# Designing an antibody Fv against a Xanthomonas glyoxalase

Target glyoxalase, possibly a single domain: MPPGKQLQRTNAISVALNVDDNLEAERVYAALADGGQGQLPIAATFWAERFGVCTDRFGVQWLVNSRYRSP

Starting Fv: VH: EVQLVESGGGLVQPGGSLRLSCVASGFTFNDGLMNWVRQAPGKGLEWLSYILSFINFIYYADSVKGRFTISRDNAKNSMYLQMNSLRAEDTAVYYCVRFDFVPYGGHIFAIADSWGQGTLVTVSS VL: DIVMTQSPLSLPVTPGEPASISCRSSQSYVGGYEIFPDWYLQKPGQSPQLLIYLASKRFSGVPDRFSGSGSGTDFTLKISRVEAEDVGVYYCMQTYYVFTFGQGTRLEIK

The two are predicted to dock like this:
């Protein structure tokens, strides 16, 4: 999603999921996004080794986060 | 389109407390990194704190750590800043700022794509 | 903390002429994460608005007279032809853990 464009979002259910193992986090993200939509593909961030945002086929939004990094 | 509206500013004595609110209008508040940024009169911008959506990842600038507490209520699309032990140097316009996430080079970055209008806090005897 | 240092702090410019603002970060990487500044403009009496993100990418709706460049620790915002509406204070910012702004550069029409 390019920045500067505003998404028209629904009041969908949102769930945070912590998965310590990076490969498992990627696998879980892929399974959740299957048949749905990957708004933010899972990747590294400054706070977590993996983070991604998707909506599953039932309209539930998932925020998948792996191990936190140290500053 | 997301709009951010701050409220709760006002005049307070040193040592006092105030609670600021930021209400997002439009849609889901939950996907971004929500921030407080302040600007003292005639001065530059100073980042204070952020809170990540449903994951309670919270971080504070040293200048306010221990005195200020950020929180959110996702059902109300709202973020709060509880300010205690206020000092004259806390006098500023306080902005609610949403940072969106942008993938680049195998990493995800945060960019401040939405700013509220600001609410003025004056700490004076 | 990563320090962002801007120069000049005051920039008087004749309309129609170019302007250039420098931002230097105290580090180029932290923990394998490269530091890319974003650039903001705060017009008089307004909230800041994003101009450039990730050092060089123009935000939606920003005129193409604004451009960003740089790498490592040295970054530049350029305005190819300054217009009256460009007056305000320009800030660079980095977003690694403790977000930090440069001191600001006040652009004024002389």
């Amino acid at each position: 999603m390019p920045p500067g464009k505003q998404l028209q979002r629904t009041n969908a259910i949102s769930v945070a999921l912590n998965v310590d193992d990076n490969l498992e986090a990627e696998r879980v993200y892929a399974a959740l996004a299957d048949g749905g939509q990957g708004q933010l593909p899972i990747a590294a961030t400054f706070w977590a080794e993996r983070f991604g945002v998707c909506t599953d086929r039932f309209g539930v939004q998932w925020l998948v986060n792996s191990r936190y990094r140290s500053p | 389109e997301v709009q951010l509206v701050e409220s709760g500013g006002g005049l307070v004595q040193p040592g006092g407390s105030l609670r600021l609110s930021c209400v997002a209008s439009g849609f889901t508040f939950n996907d971004g990194l929500m921030n407080w940024v302040r600007q003292a009169p005639g001065k530059g911008l100073e980042w204070l704190s952020y809170i990540l959506s449903f994951i309670n990842f919270i971080y504070y600038a040293d200048s306010v750590k221990g005195r200020f507490t950020i929180s959110r209520d996702n059902a109300k699309n709202s973020m709060y800043l509880q300010m205690n032990s206020l000092r004259a140097e806390d006098t500023a316009v306080y902005y609610c700022v949403r940072f969106d996430f942008v993938p680049y080079g195998g990493h995800i970055f945060a960019i401040a794509d939405s700013w509220g209008q600001g609410t003025l806090v004056t700490v004076s005897s | 903390d990563i320090v962002m240092t801007q120069s000049p702090l005051s920039l008087p410019v004749t309309p129609g002429e170019p302007a250039s603002i420098s931002c230097r970060s105290s580090q180029s990487y932290v923990g394998g994460y490269e530091i890319f500044p974003d650039w903001y403009l705060q017009k008089p009496g307004q909230s800041p608005q994003l101009l450039i993100y990730l050092a060089s990418k123009r935000f939606s709706g920003v005129p193409d007279r604004f451009s960003g460049s740089g790498s490592g620790t040295d970054f530049t915002l350029k305005i190819s032809r300054v217009e009256a509406e460009d007056v305000g204070v320009y800030y660079c910012m980095q977003t690694y853990y403790v977000f930090t702004f440069g001191q600001g550069t006040r652009l004024e029409i002389k």

The site combines strand residues, including S14, L40, F51 and L63, with loops spanning P41 to W47 and Y68 to P71. H: and L: mark the binder's heavy and light chains, and target residues have no prefix. Numbering is sequential along each chain.

All structures and binding effects here are computed, not measured. Each variant is compared with the parent sequence, the best design so far, which changes only when a variant outranks it.

## Variant 1

Problem: What follows from L to V at position H:52 (CDR-H2), I to T at H:111 (CDR-H3) and F to V at L:99 (CDR-L3)?

Solution: Predicted binding is weaker. The shorter valines scarcely reach W47 from H:52 and lose F46 from L:99, suggesting that these aromatic rings need longer partners. The binder shifts, and L:Y97 also loses F46.

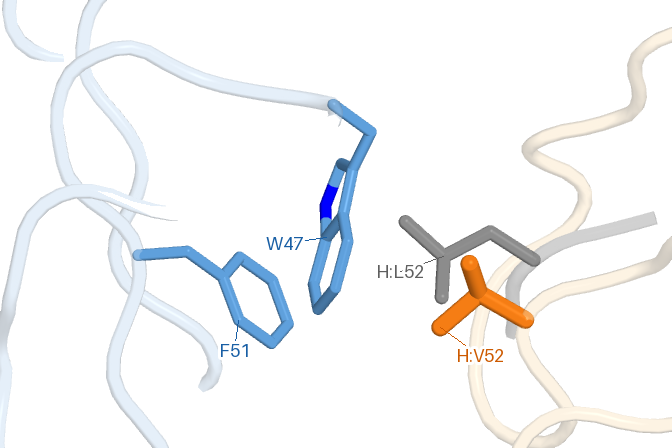
L to V at H:52 beside W47 and F51, with the old side chain gray, the new one orange and target residues blue. The close-ups each come from a single predicted structure, whose polar contacts are dashed; the text follows the consensus of the predictions, so the two can differ.

## Variant 2

Problem: How do R to L at position H:98 and S to T at H:114, both in CDR-H3, fare?

Solution: The ranking is essentially unchanged. Neither original residue holds the target steadily, and the new leucine only grazes K5, although the pose moves.

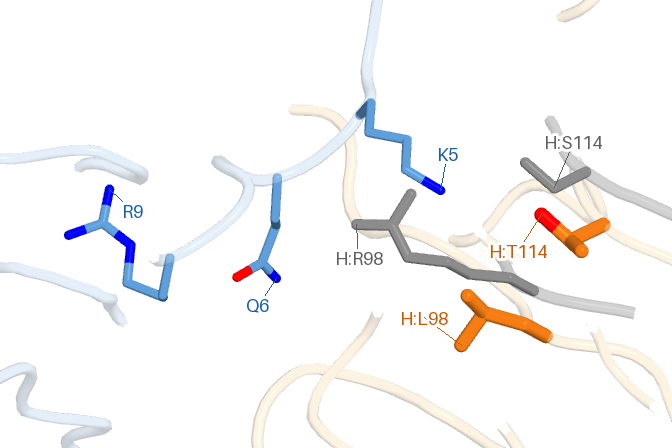
R to L at H:98 and S to T at H:114, with K5, Q6 and R9.

## Variant 3

Problem: What comes of G to K at position L:31 (CDR-L1) with Y to W at L:97 (CDR-L3)?

Solution: The variant is predicted to bind more tightly and becomes the parent sequence. Tryptophan's larger ring keeps F46, S70 and P71, adds packing against W47 and R69, and hydrogen-bonds to the backbone of F46 instead of R69. Lysine adds a hydrogen bond to the P71 backbone. Either could contribute.

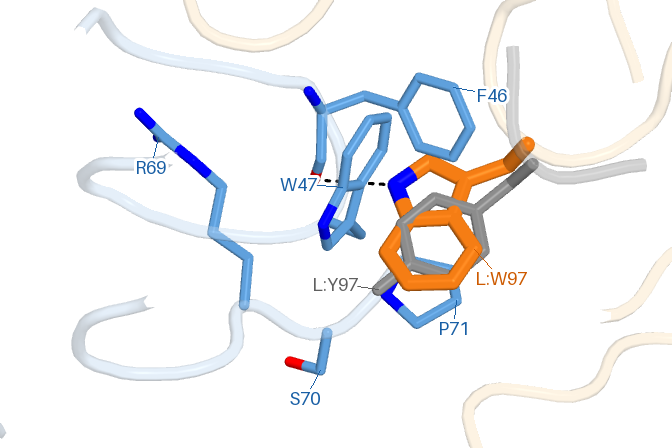
Y to W at L:97 among F46, W47 and R69 to P71.

## Variant 4

Problem: How does I to F at position H:108 (CDR-H3) fare with W to E at L:97?

Solution: It ranks far lower, and no reliable binding arrangement emerges. In the parent, H:I108 nestles against L40, A43, T45 and F51. A rigid ring may fit poorly there, while charged glutamate probably cannot replace tryptophan's broad packing.

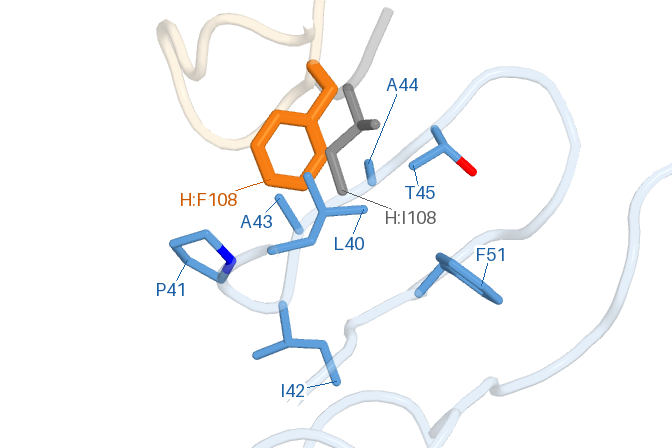
I to F at H:108, with L40 to T45 and F51.

## Variant 5

Problem: What happens with Y to M at position H:50 and F to G at H:54 (CDR-H2), plus F to G at H:101 and I to V at H:108 (CDR-H3)?

Solution: Predicted binding is much weaker, with no dependable pose. The removed rings cover F46 (H:50), S14 and L63 (H:54), and L40, W47 and F51 (H:101). Stripping so much nonpolar surface is a likely cause.

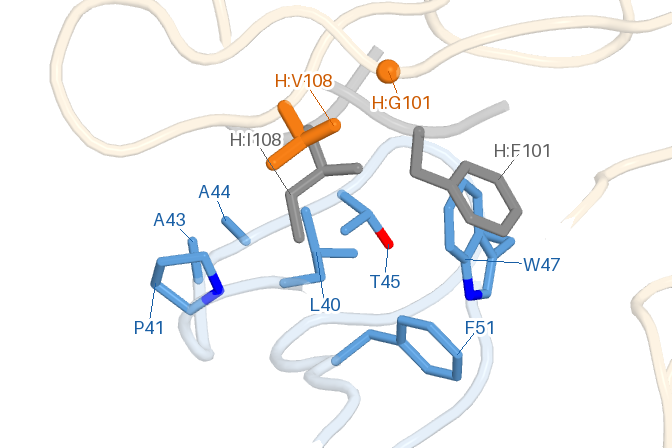
I to V at H:108 and F to G at H:101, near L40, W47 and F51.

## Variant 6

Problem: What is the effect of F to Y at position H:57 (CDR-H2), I to V at H:108, K to T at L:31 and F to L at L:99?

Solution: This combination ranks far worse. The smaller valine gives up A43 and F51, L:31 loses its P71 bond, and both H:57 and L:99 leave F46. The tyrosine's new hydrogen bond to the R69 backbone apparently cannot compensate in the shifted pose.

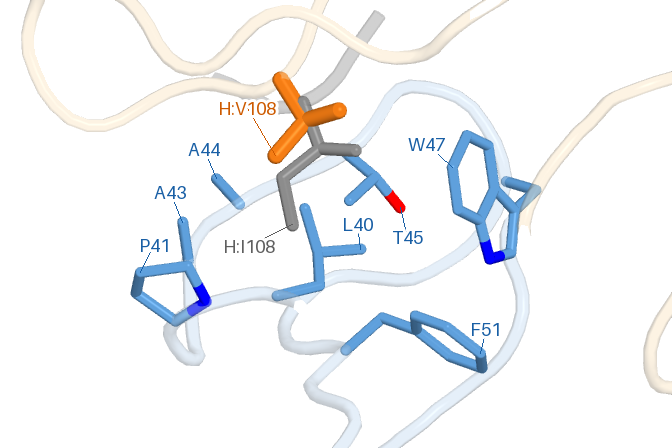
I to V at H:108, with L40, A43, T45 and F51.

## Variant 7

Problem: How do P to A at position H:103 (CDR-H3) and Y to H at L:33 (CDR-L1) compare with the parent?

Solution: The variant is predicted to bind more weakly. Histidine's smaller ring keeps F46 but loses T45. Alanine gives up proline's faint contact with L40 and may loosen the loop.

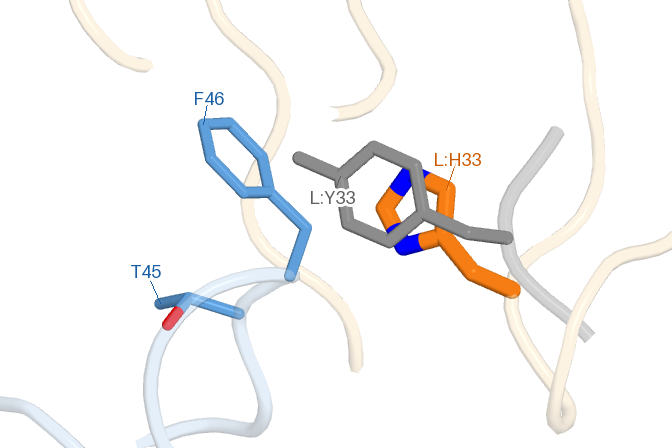
Y to H at L:33 beside T45 and F46.

## Variant 8

Problem: What follows from F to L at position H:101, Y to T at L:33, and T to I at L:95 and W to Y at L:97 (CDR-L3)?

Solution: The set is predicted to be very damaging. As the binder shifts, L:97 retains only F46, L:33 loses T45 and F46, and H:101 loses F51. Reduced aromatic coverage is a plausible cause, though no replacement is isolated.

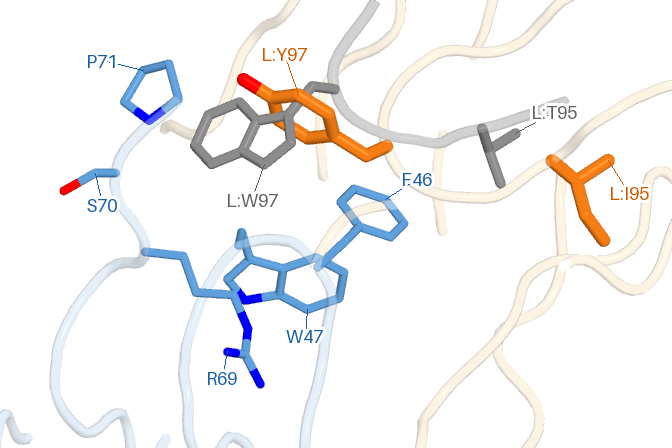
W to Y at L:97 and T to I at L:95, near F46, W47 and P71.

## Variant 9

Problem: How do I to S at position H:55 (CDR-H2), P to G at H:103 and I to Q at H:108 fare?

Solution: They rank lower. Small, polar serine loses F51, N65 and Y68. Glutamine keeps most of isoleucine's packing and adds a hydrogen bond to the P41 backbone, apparently too little to offset the losses.

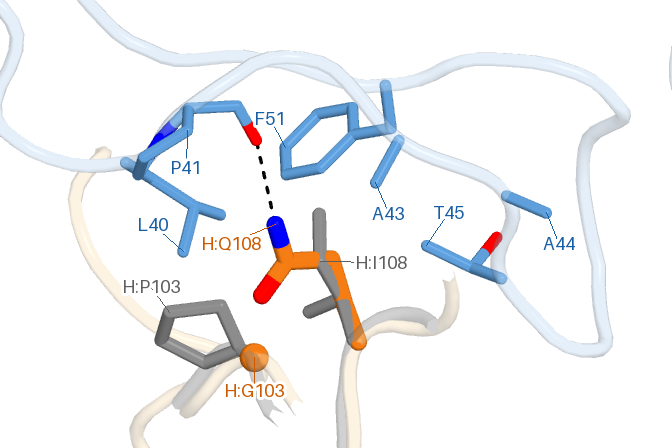
I to Q at H:108 and P to G at H:103, near L40, P41 and F51.

## Variant 10

Problem: What comes of F to L at position H:27 (CDR-H1), F to E at H:54, H to R at H:107 (CDR-H3) and W to N at L:97?

Solution: Predicted binding is far weaker. Asparagine retains only P71, glutamate leaves S14 and L63, and arginine merely brushes A43 and A44. The pose changes, and polar groups seem poor substitutes for these rings.

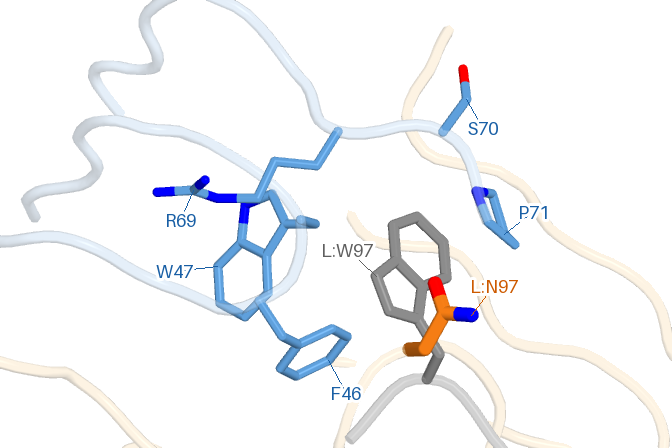
W to N at L:97, with F46, W47 and P71.

## Variant 11

Problem: What do T to R at position L:95 and F to L at L:99 do?

Solution: The variant ranks much worse. Neither new residue reaches F46, and CDR-H2 loses contacts with S14 and N65. L:F99 may provide important ring packing, or the long, charged arginine may disturb CDR-L3.

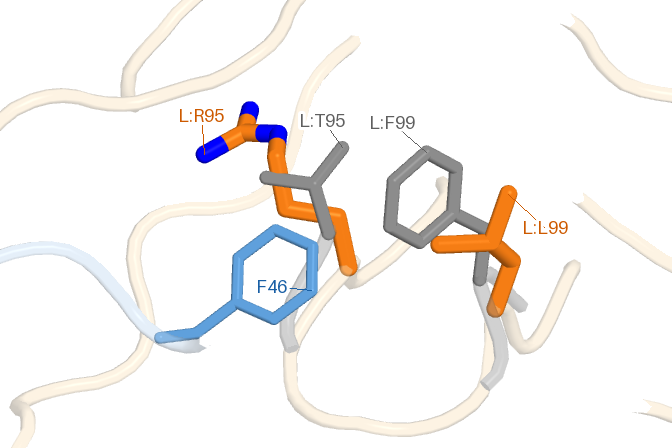
F to L at L:99 and T to R at L:95 beside F46.

## Variant 12

Problem: How does F to L at position H:27 fare with V to I at H:102 (CDR-H3)?

Solution: The pair is predicted to be tolerated, ranking about level. H:27 loses Q8, suggesting that this contact is dispensable. Neither residue at H:102 engages the target steadily.

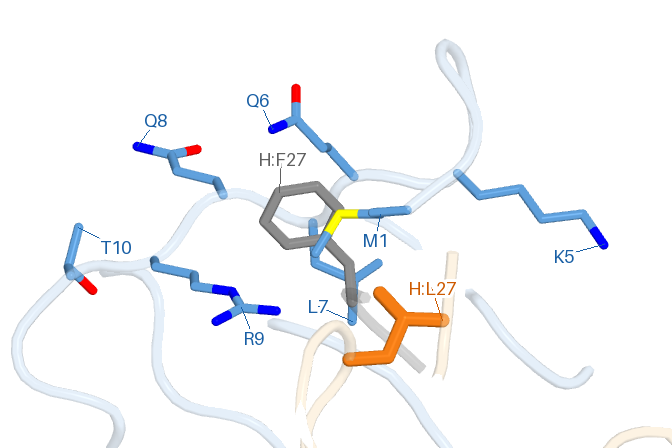
F to L at H:27 near Q8 and its neighbours.

## Variant 13

Problem: What happens with F to L at position H:54, plus H to F at H:107 and A to P at H:110 (CDR-H3)?

Solution: Predicted binding is stronger, making this the new parent sequence. Leucine keeps S14 and exchanges L63 for V15 and A16. Phenylalanine extends from A44 to T45, and proline newly meets F46. Better nonpolar fit may explain the shared gain.

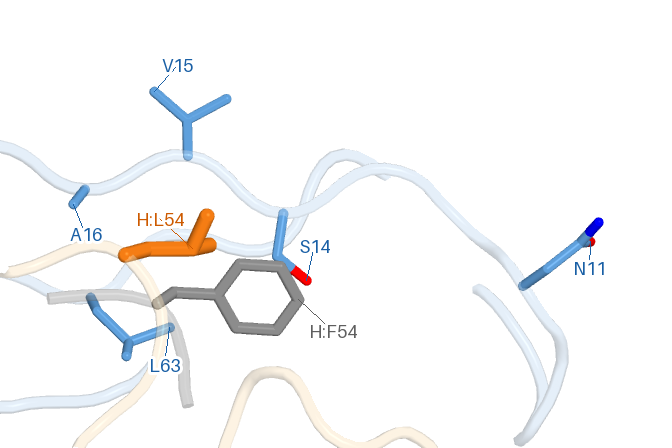
F to L at H:54, with S14, V15, A16 and L63.

## Variant 14

Problem: What follows from G to K at position H:26 (CDR-H1), I to F at H:108, K to Y at L:31 and W to Y at L:97?

Solution: This variant ranks far lower. The pose moves, H:108 trades F51 for P41, and L:97 loses W47 and its F46 hydrogen bond. At L:31, packing on F46 and R69 replaces hydrogen bonds to S70 and P71, which may suit the exposed backbone better.

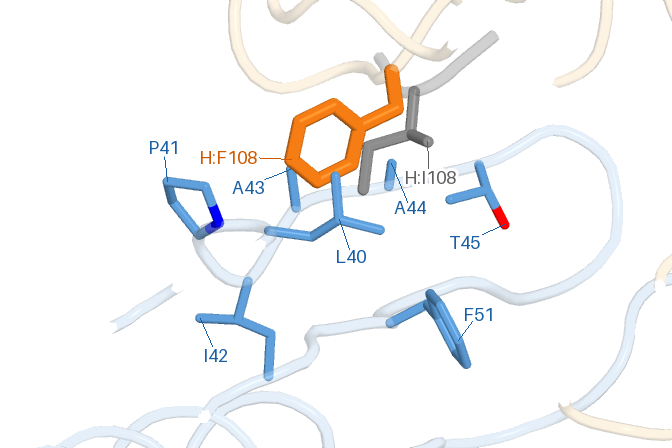
I to F at H:108, with L40, P41, A44 and F51.

## Variant 15

Problem: How do G to D at position H:26, F to V at H:101 and Y to Q at L:33 fare?

Solution: The variant is predicted to bind much more weakly. Valine keeps only L40, seemingly too short for W47 and F51. Glutamine only skims F46, where tyrosine packs.

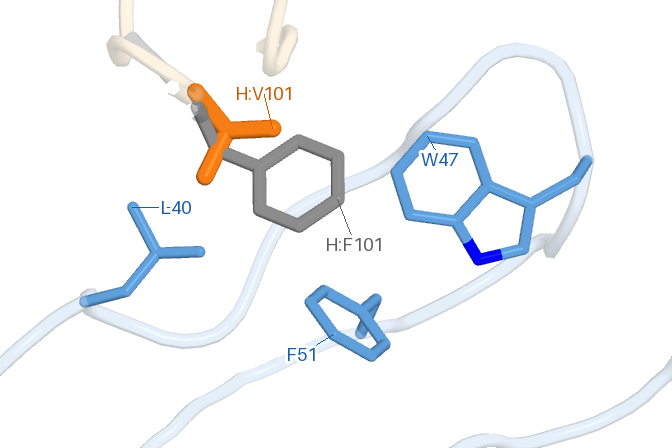
F to V at H:101, facing L40, W47 and F51.

## Variant 16

Problem: What is the effect of F to N at position H:101, I to L at H:108, Y to D at L:33 and T to L at L:95?

Solution: It ranks far worse. Asparagine loses W47 and F51, and H:108 also loses F51. Aspartate exchanges F46 packing for a salt bridge with R69, which apparently cannot repay the lost nonpolar contact.

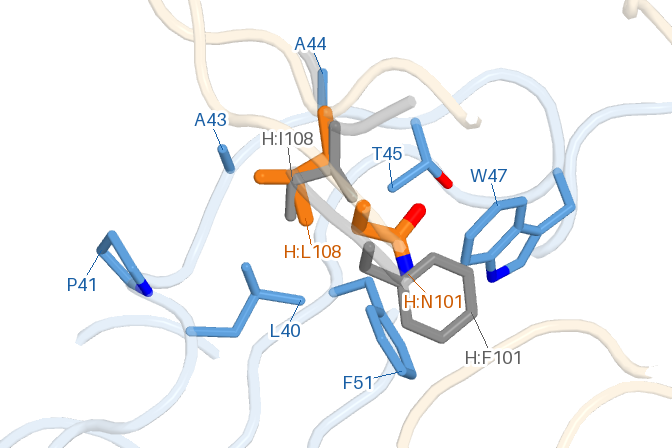
I to L at H:108 and F to N at H:101, near L40, W47 and F51.

## Variant 17

Problem: What comes of I to V at position H:55, plus D to S at H:100, F to L at H:101 and G to E at H:106 in CDR-H3?

Solution: The set is predicted to be advantageous and becomes the parent sequence. Leucine preserves L40, W47 and F51 here, so its presence in variant 8 need not explain that decline. H:V55 loosens its hold, while H:S100 and H:E106 have no firm contacts. These local changes do not explain the gain, though new R69 contacts from H:F107 and L:K31 might.

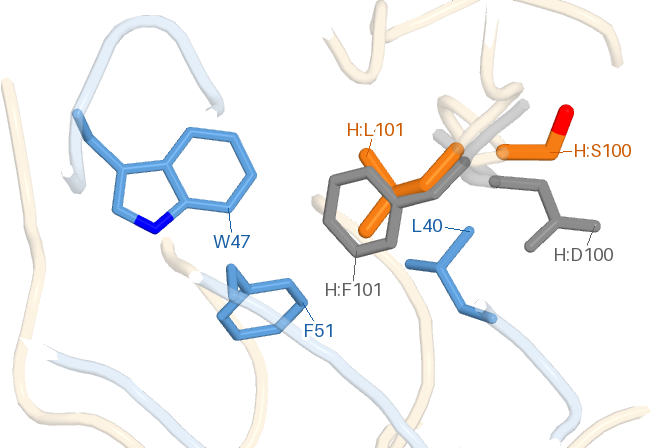
F to L at H:101 and D to S at H:100, with L40, W47 and F51.

## Variant 18

Problem: How do D to G at position H:31 (CDR-H1) and V to S at L:30 (CDR-L1) fare?

Solution: Predicted binding stays about the same. The original residues only graze Q61 and R69, respectively, so probably little is at stake. H:N30 also loses S14, while H:L33 gains F46.

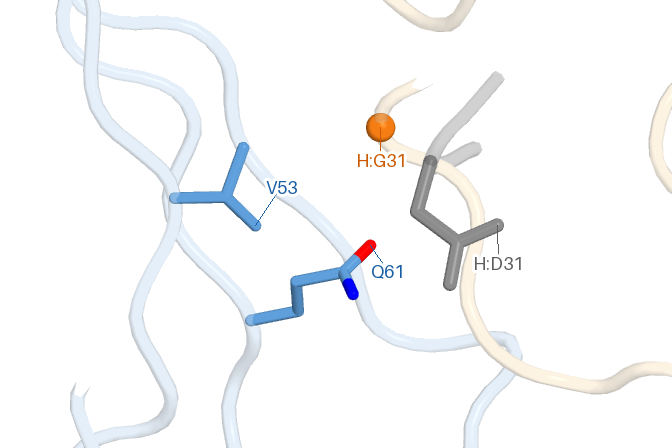
D to G at H:31 near V53 and Q61.

## What this target wants

The best design is variant 17, which carries forward the replacements from variants 3 and 13. It ranks far higher than the start and has a confidently predicted interface.

Final sequence: VH: EVQLVESGGGLVQPGGSLRLSCVASGFTFNDGLMNWVRQAPGKGLEWLSYILSLVNFIYYADSVKGRFTISRDNAKNSMYLQMNSLRAEDTAVYYCVRFSLVPYGEFIFPIADSWGQGTLVTVSS VL: DIVMTQSPLSLPVTPGEPASISCRSSQSYVKGYEIFPDWYLQKPGQSPQLLIYLASKRFSGVPDRFSGSGSGTDFTLKISRVEAEDVGVYYCMQTYWVFTFGQGTRLEIK

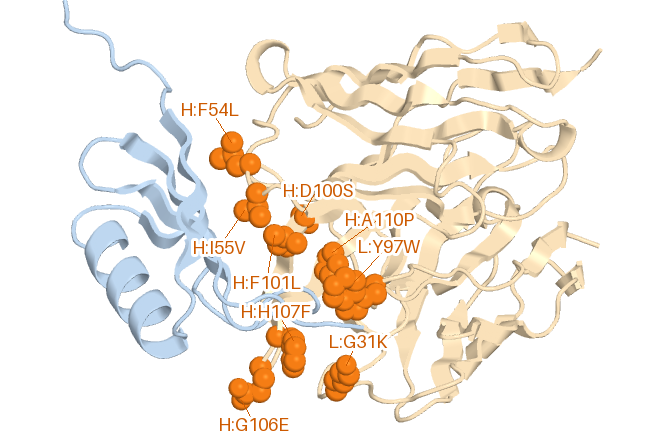
The final complex, with the target pale blue, the binder pale orange and side chains that differ from the start as orange spheres.

The predictions favor surrounding F46 with rings: H:Y50, H:F57, H:P110, L:Y33, L:Y96, L:W97 and L:F99. Tryptophan at L:97 also bridges to W47 and the R69 to P71 loop, where L:K31 supplies hydrogen bonds.

Against L40, W47 and F51, they favor leucine or phenylalanine at H:101, supported by H:L52. Isoleucine remains the choice at H:108, packing beside its backbone hydrogen bond to A44. Nonpolar H:F107 and H:L54 cover the A44 loop and S14 strand.

Because replacements come in groups, individual preferences remain inferences. The predictions argue against very short or polar residues at H:101, substitutes for H:I108, and giving up the rings at L:33, L:97 or L:99, even for a new salt bridge.